How can a small protein hold on to a surface where oily side chains lie among charged and polar ones? It has to cover the nonpolar groups without leaving polar atoms cut off from both water and a partner. That is the problem posed by this site on a bacterial Stage 0 sporulation protein A homolog.

The target sequence is: MESIRILMAEDDDVDAMAIQRGFREAKILNEFVRAKDGIEALEIMRGQNGHKTIAPPYVVLLDLNMPRMDGFAFLDELRQDEKLQQMVVFVLTTSKDDEDRMRAYSKCIAGYIVKSEAGKGFANLIAMLDYYWRIVILP

The starting design, an 88-residue minibinder, is: DKKIYYIFLEYIEKFWRAFEELDDVKDIKDFKKVAKELKELLDEFVKELEKNPGLPKRQKEIIKKLKEFLKELLKEYEERIKELERKQ

Structure prediction before any mutation:
């Protein structure tokens, strides 16, 4: 039986630890793989990172503010990649800016989550994603 | 197939909004409204999935478990809201 994995693209170690702690407290025990920026995230997703890998099924938690390749640039690259363009992405960010939210949704994200508000609703969504993934990809 | 993933993206955002709303609900009337909307959304989603070819036995079993999960989740929210209203 398989559960979805979570690729977290987050450059701030404190935020990454807080997010994982929050998920654990909400009983989300899904496997996390962490990327510190958009470039590392793409390398992991493409199997080109020598140290970290992630196997489907998984979803991406994406911070918009990252060094080298910010979240918007990452989304542009992702949606142009023939193998990755359908990947489910949730933005998890401190930004409450409506312009950022609208811009992210224009790049086909599944949801925009303010970091202080990540909680039980997201845990329930992840549980539904586990059922959905089983329905779609069952042999 | 791109069709299946596009359907998924459309529904997952709607599910996210519904769950976000459930976290904010404070009374039984608002709960019933959001719960009805979420149940209708799940039914629509299941109907779209069942239009696609697949392994019907396994798919039906997993769909049943998904419906049971939602039922138990909504029961928990309803109980918490009733408890909150009793303290008023």
């Amino acid at each position: 039986m398989e559960s979805i994995r979570i690729l977290m693209a987050e450059d701030d170690d404190v935020d990454a630890m807080a997010i994982q702690r929050g998920f654990r407290e909400a009983k989300i025990l899904n496997e996390f793989v962490r990327a510190k920026d958009g470039i590392e995230a793409l390398e992991i997703m493409r199997g080109q990172n020598g140290h970290k890998t992630i196997a489907p099924p998984y979803v991406v938690l994406l911070d918009l503010n990252m060094p080298r390749m910010d979240g918007f640039a990452f989304l542009d690259e992702l949606r142009q990649d023939e193998k990755l363009q359908q990947m489910v992405v949730f933005v998890l960010t401190t930004s409450k800016d409506d312009e950022d939210r609208m811009r992210a949704y224009s790049k086909c994200i599944a949801g925009y989550i303010v970091k202080s508000e990540a909680g039980k609703g997201f845990a329930n969504l992840i549980a539904m994603l586990d059922y959905y993934w089983r329905i779609v990809i069952l042999p | 197939d791109k069709k299946i993933y596009y359907i998924f993206l459309e529904y997952i955002e709607k599910f996210w909004r519904a769950f976000e709303e459930l976290d904010d609900v404070k009374d039984i009337k608002d709960f019933k409204k959001v719960a009805k909307e979420l149940k209708e959304l799940l039914d629509e989603f299941v109907k779209e999935l069942e239009k696609n070819p697949g392994l019907p036995k396994r798919q039906k079993e997993i769909i049943k478990k998904l419906k049971e999960f939602l039922k138990e989740l909504l029961k928990e929210y309803e109980e918490r809201i009733k408890e909150l209203e009793r303290k008023q």

All structures and binding effects here are predicted by computation, and none is measured in a laboratory.

The binder has three helices. The first lies against target residues including Val88, Phe90, Ala110 and Leu125, the second reaches the target's Tyr132, and the third follows the target helix from Asn124 to Ile135. Each candidate alters the running best, which is initially the starting design.

Would Leu66→Tyr help or hurt the interaction with the target? Neither, really, according to the prediction. On the binder's third helix, Leu66 rests against the target's Met128 and Tyr131. Tyrosine keeps both neighbours and also reaches target Tyr132, so there appears to be room for a ring but little reward for it. Leucine stays.

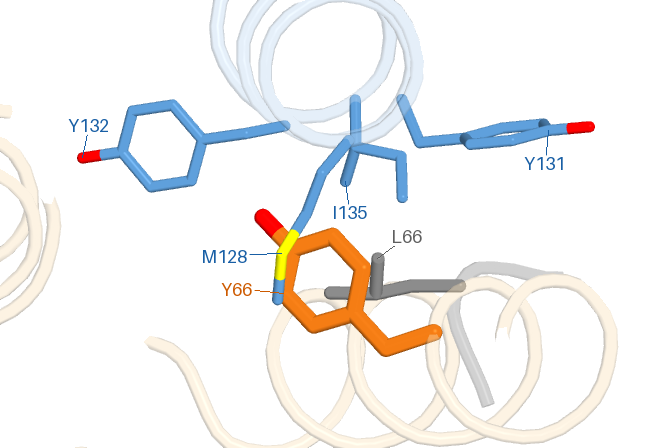
Leu66→Tyr, with the old side chain in gray, the new one in orange, and target Met128, Tyr131, Tyr132 and Ile135 in blue. In every panel, a dashed line is a polar contact in that particular model; the discussion ignores those that don't recur across predictions.

Does Glu13→Asp + Phe19→Tyr + Phe45→Ile + Glu76→Arg weaken or strengthen the binder's grip? It greatly weakens the predicted grip, and no reliable bound arrangement emerges. In the running best, binder Phe19 lies against target Gly121, Asn124, Leu125 and Met128, while binder Phe45 meets target Tyr132. Burying a hydroxyl at the first site or removing a ring at the second could be costly, but the four changes cannot be separated.

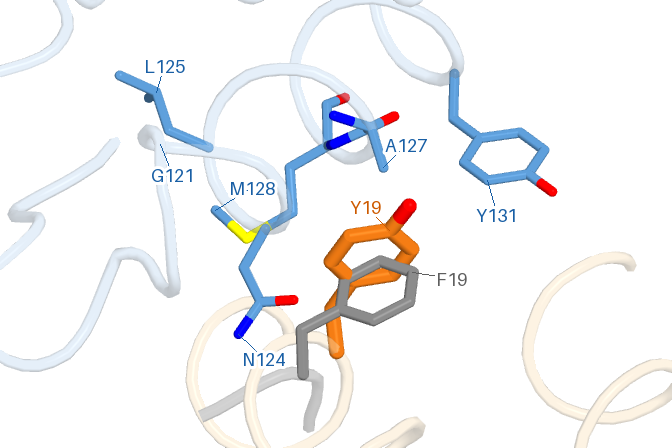
Phe19→Tyr among target residues including Gly121, Asn124, Leu125 and Met128.

Is the Phe15→Arg + Ile62→Arg + Ile63→Leu + Leu66→Asn candidate a stronger binder? No, it is predicted to be far weaker, and its placement is uncertain. The original residues cover the target's Met128, Tyr131, Arg134 and Ile135. Three replacements bring charged or polar groups to this largely nonpolar stretch, and binder Arg62 might also be repelled by target Arg134.

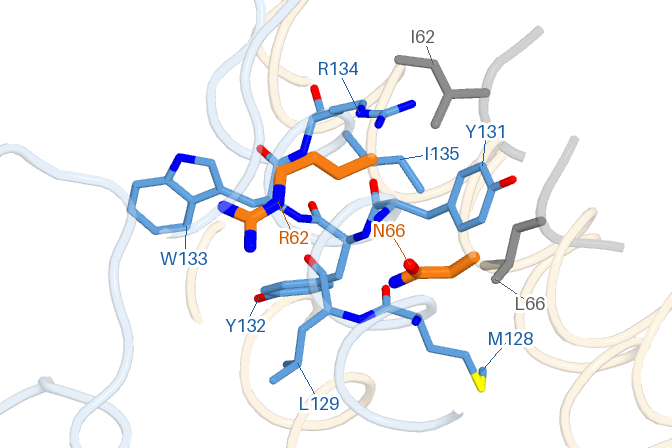
Ile62→Arg + Leu66→Asn, laid onto the earlier design's pose, beside target Met128, Tyr131, Arg134 and Ile135.

Does Leu66→Val leave binding intact? No, it impairs predicted binding. Valine is still nonpolar, but it is shorter than leucine and less comfortable in a helix, so it may fail to reach the target's Met128 and Tyr131. Without a dependable model of this complex, that remains an inference.

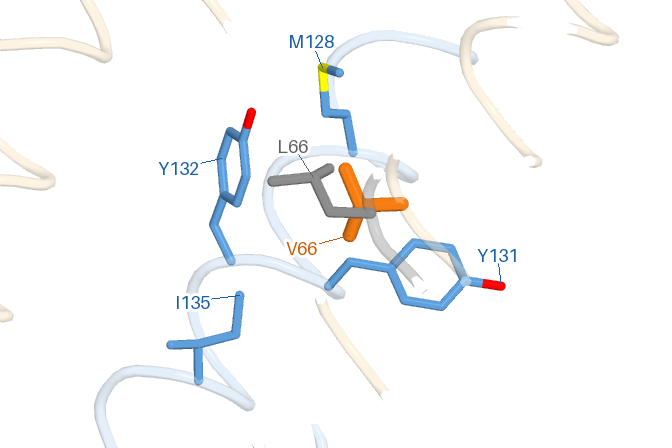
Leu66→Val with target Met128, Tyr131, Tyr132 and Ile135.

Would Ile12→Val + Glu13→Gln + Asp23→Glu + Arg58→Lys help or hurt? Neither: computed binding is about the same, and the running best stands. Binder Val12 loses target Ala110, while binder Gln13 gives up target Tyr105 and hydrogen bonds to the backbone of target Ile109. Binder Glu23 preserves a backbone hydrogen bond to target Gly121, but binder Lys58 loses one to target Pro139. Small gains and losses may cancel.

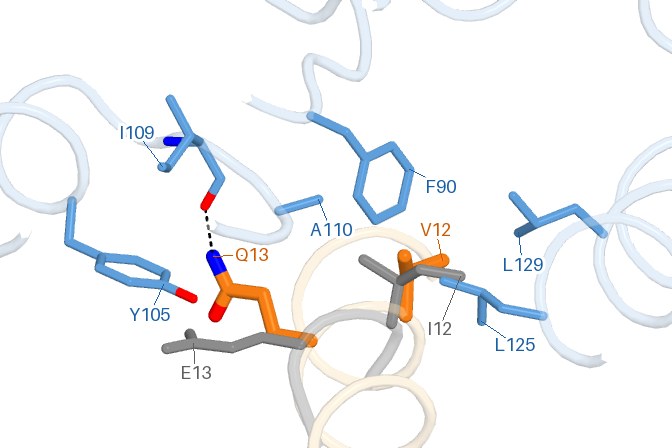
Ile12→Val + Glu13→Gln near target Phe90, Tyr105, Ile109 and Ala110.

Does Arg80→Glu loosen or tighten the hold on the target? It tightens the modelled hold, and this candidate becomes the running best. Arg80, late in the binder's third helix, has no steady partner, whereas glutamate forms a salt bridge with target Lys120. Binder Tyr77 also settles against that lysine, and a few other contacts shift. Offering an opposite charge in place of a like one is the likely benefit.

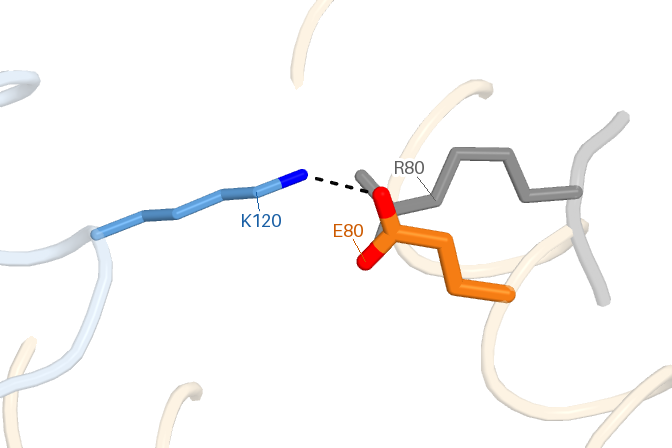
Arg80→Glu beside target Lys120.

Is the Glu13→Lys candidate a stronger binder? Yes, it is predicted to be stronger, and the change is carried forward. In the running best, this first-helix glutamate only grazes target Ala110, while lysine lies against it. Its longer hydrocarbon stem may suit that small nonpolar neighbour. The contacts explain the gain only partly, since binder Ile4 loses target Val136 and binder Trp16 loses target Phe90.

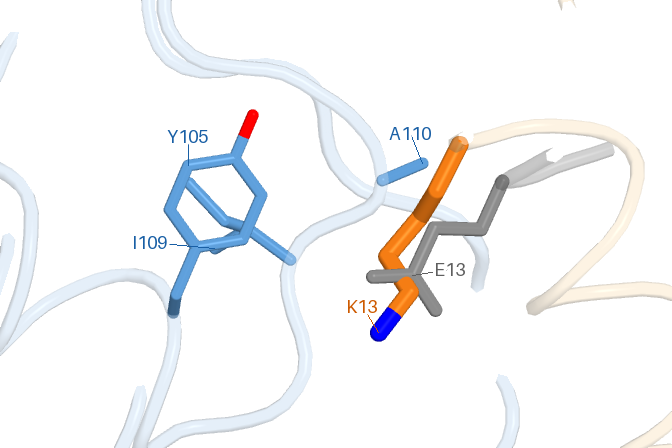
Glu13→Lys with target Tyr105, Ile109 and Ala110.

Does Asp1→Ser + Ile12→Ala + Leu42→Asn + Lys65→Glu leave binding intact? Yes, and predicted binding improves greatly, so all four changes join the running best. On the binder's second helix, Asn42 hydrogen bonds to target Tyr132, where leucine has no steady contact. On the first, Ala12 only brushes target Val88 and Phe90, which isoleucine presses against, and binder Phe8 now reaches target Trp133. The smaller residue may let the helix settle differently.

Binder Glu65 trades lysine's packing on target Tyr131 for light contact with that ring and target Arg134, whose charge it complements. Binder position 1 stays out of contact, though neighbouring Lys2 gains a hydrogen bond to the backbone of target Glu82. No single change can take the credit.

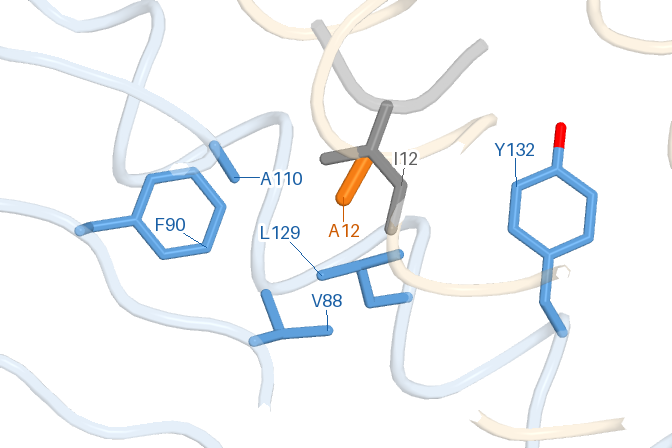
Ile12→Ala among target Val88, Phe90, Ala110, Leu129 and Tyr132.

Would Tyr5→Arg + Gly54→Asp + Ile63→Glu + Tyr77→Leu help or hurt the interaction? It is predicted to hurt badly. Binder Tyr5 lies against target Gln86 and Trp133, but arginine merely skims the glutamine. Binder Glu63 retains little of isoleucine's contact with target Ile135, and binder Leu77 loses both the packing on target Lys120 and a hydrogen bond to target Asn124. Asp54, in a binder loop, finds no partner. These scattered losses probably add up.

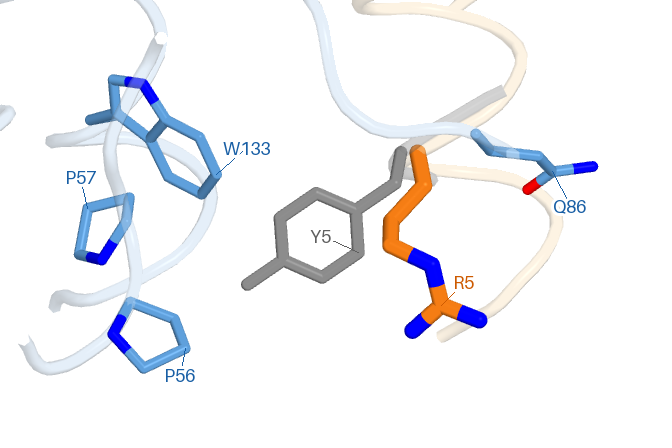
Tyr5→Arg with target Pro56, Pro57, Gln86 and Trp133.

Does Phe8→Leu weaken or strengthen the grip? It weakens the computed grip. This first-helix phenylalanine touches both Tyr132 and Trp133 of the target, while leucine keeps only the tryptophan. Nearby contacts with target Glu82 and Gln86 also disappear. A broad ring seems better able to span the two aromatic neighbours, and phenylalanine stays.

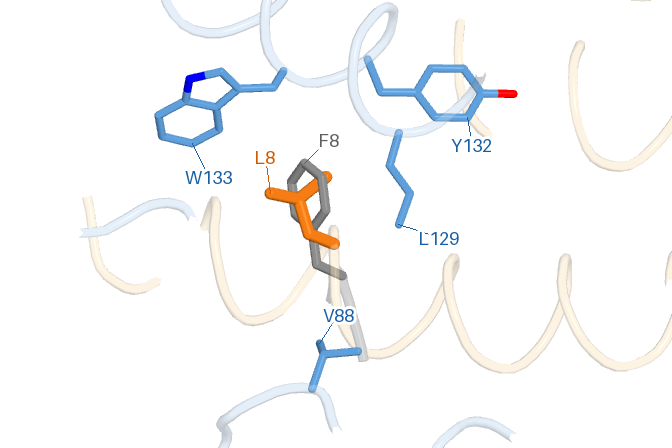
Phe8→Leu beside target Val88, Leu129, Tyr132 and Trp133.

Does Leu9→Glu + Lys13→Leu + Phe19→Tyr + Leu66→Phe make a stronger binder? No, a much weaker one is predicted, with no trustworthy docked position. Glutamate puts a charge where binder Leu9 meets target Val88, and the helpful lysine beside target Ile109 and Ala110 is gone. Tyrosine at binder position 19 again accompanies a large loss, though it is not tested alone.

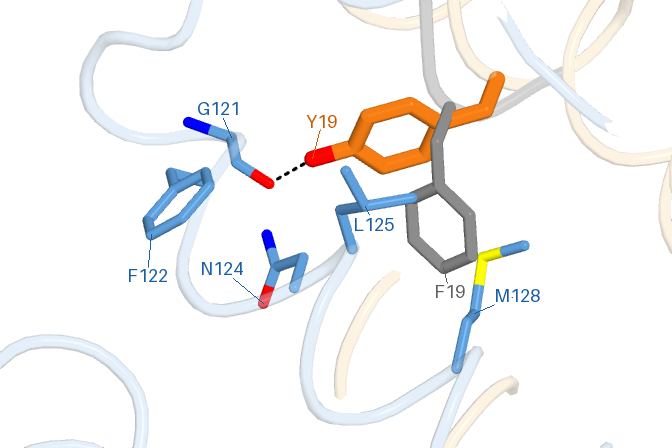
Phe19→Tyr with target Gly121, Phe122, Asn124, Leu125 and Met128.

Does Asp23→Glu + Phe45→Ala + Gln59→His + Ile62→Lys leave binding intact? No, it severely impairs predicted binding, and the new contacts cannot be read with confidence. Alanine removes the ring that meets target Tyr132, and lysine puts a positive charge where isoleucine lies against target Arg134 and Ile135. These seem likelier causes than binder Glu23, which an earlier combination tolerates.

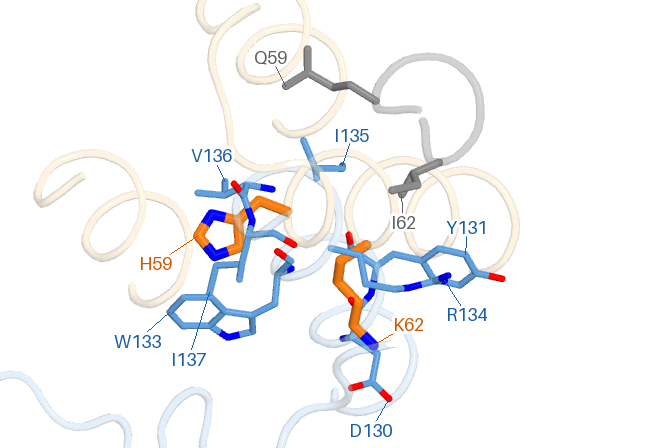
Ile62→Lys + Gln59→His, laid onto the earlier design's pose, near target Tyr131, Arg134 and Ile135.

Would Glu65→Arg help or hurt? It hurts greatly in the prediction. This third-helix glutamate lightly touches target Tyr131 and Arg134, while arginine brushes only the tyrosine, and distant contacts with target Glu82 and Gln86 are lost. Such modest differences hardly explain so large a drop. Repulsion from target Arg134 is plausible, and would fit the earlier gain when lysine leaves this position.

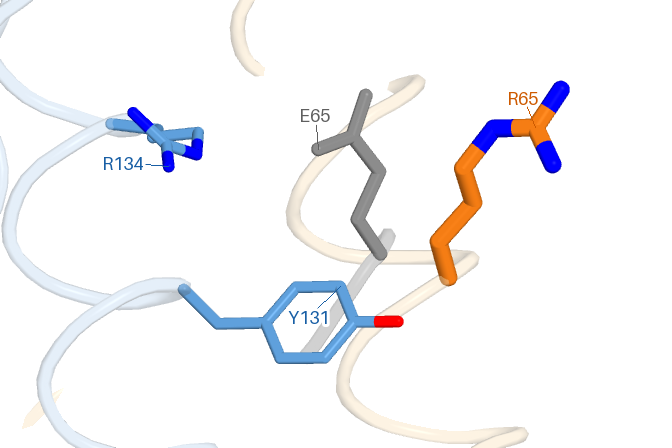
Glu65→Arg beside target Tyr131 and Arg134.

Is the grip weakened or strengthened by Lys2→Leu + Phe45→Tyr + Leu70→Tyr + Tyr77→Phe? It is predicted to be sharply weakened, with no convincing bound structure. The binder loses the groups that hydrogen bond to target Glu82 and Asn124. It also gains larger, more polar side chains at positions 45 and 70, which face target Tyr132 and Met128 respectively. Lost bonds and crowding could both contribute.

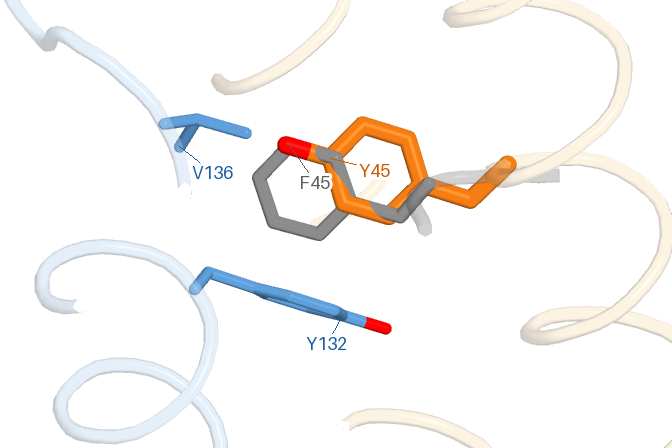
Phe45→Tyr with target Tyr132 and Val136.

Is the Leu9→Gln candidate a stronger binder? No, it is expected to bind about as well, so leucine stays. Glutamine maintains this first-helix contact with target Val88 and also reaches target Gln86. The position seems to straddle nonpolar and polar surface, where either neutral side chain can serve.

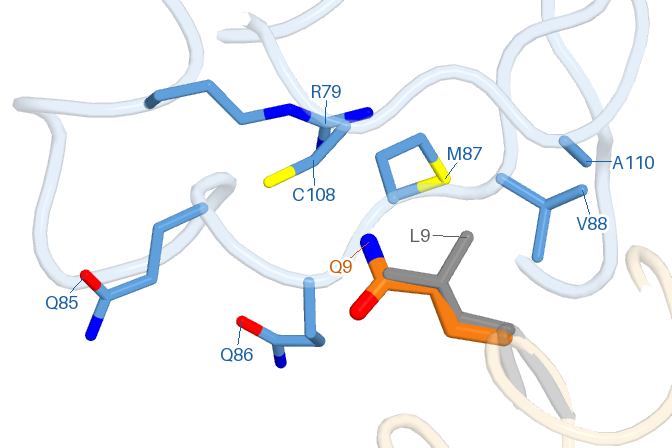
Leu9→Gln near target Gln85, Gln86, Val88 and Ala110.

Does Leu73→Glu leave binding intact? No, modelled binding suffers. Like leucine, this third-helix glutamate lies against target Asn124, and it even adds a hydrogen bond there, although binder Lys2 loses its bond to target Glu82. A bond to a neutral partner may not repay the cost of stripping water from a charged group.

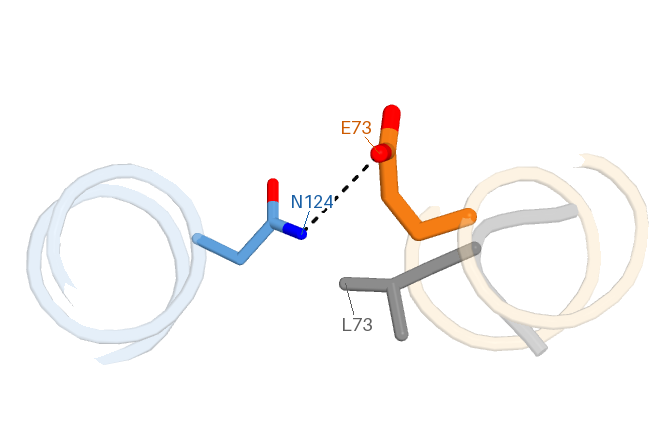
Leu73→Glu beside target Asn124.

Would Lys2→Arg + Leu55→Ile + Arg58→Lys + Leu66→Phe help or hurt the interaction? It is computed to hurt a great deal. Binder Phe66 adds target Met128 to its contacts with target Tyr131 and Tyr132, but binder Arg2 loses the bond to target Glu82. Binder Phe15 and Leu49 also lose target Leu125 and Tyr132 respectively, while binder positions 55 and 58 remain marginal. Because tyrosine at binder position 66 is tolerated in the starting design, ring size alone is an unsafe explanation.

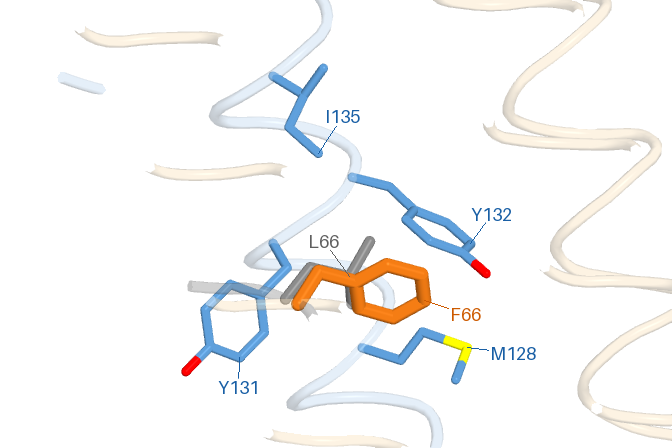
Leu66→Phe with target Met128, Tyr131, Tyr132 and Ile135.

The best design overall carries Asp1→Ser + Ile12→Ala + Glu13→Lys + Leu42→Asn + Lys65→Glu + Arg80→Glu. It is predicted to bind far better than the starting design, with a confidently modelled interface.

Its sequence is: SKKIYYIFLEYAKKFWRAFEELDDVKDIKDFKKVAKELKELNDEFVKELEKNPGLPKRQKEIIKELKEFLKELLKEYEEEIKELERKQ

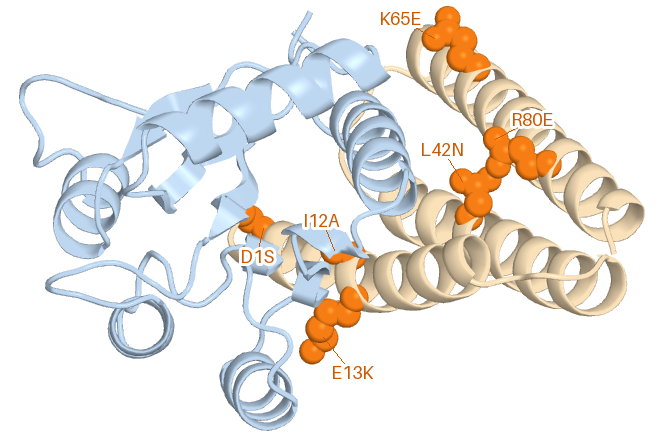
The whole final complex, with the target in pale blue, the binder in pale orange, and side chains that differ from the start as orange spheres.

The predictions favor a binder with a nonpolar, largely aromatic centre. Binder Phe8 spans target Tyr132 and Trp133, and binder Phe15, Trp16 and Phe19 gather around target Leu125. Binder Phe45, Leu49, Ile62, Ile63, Leu66 and Phe69 cover the target helix from Ala127 to Val136. Binder position 66 does best with leucine or, in the starting design, tyrosine, while position 9 accepts leucine or glutamine.

Around that centre, the predictions favor binder Glu80 opposite target Lys120 and binder Lys13 against target Ala110, each supported by a single change. A small Ala12, a hydrogen-bonding Asn42 and an acidic Glu65 on the binder are favored as part of a group. Binder Lys2 and Tyr77 supply further hydrogen bonds, though their value is not isolated.

The clearest things to avoid on the binder are arginine at position 65, leucine at 8, valine at 66 and glutamate at 73. Combined changes also warn, less directly, against charges in the nonpolar centre and tyrosine at 19 or 45. The predictions favor keeping that centre well filled and placing acidic side chains near the target's Lys120 and Arg134.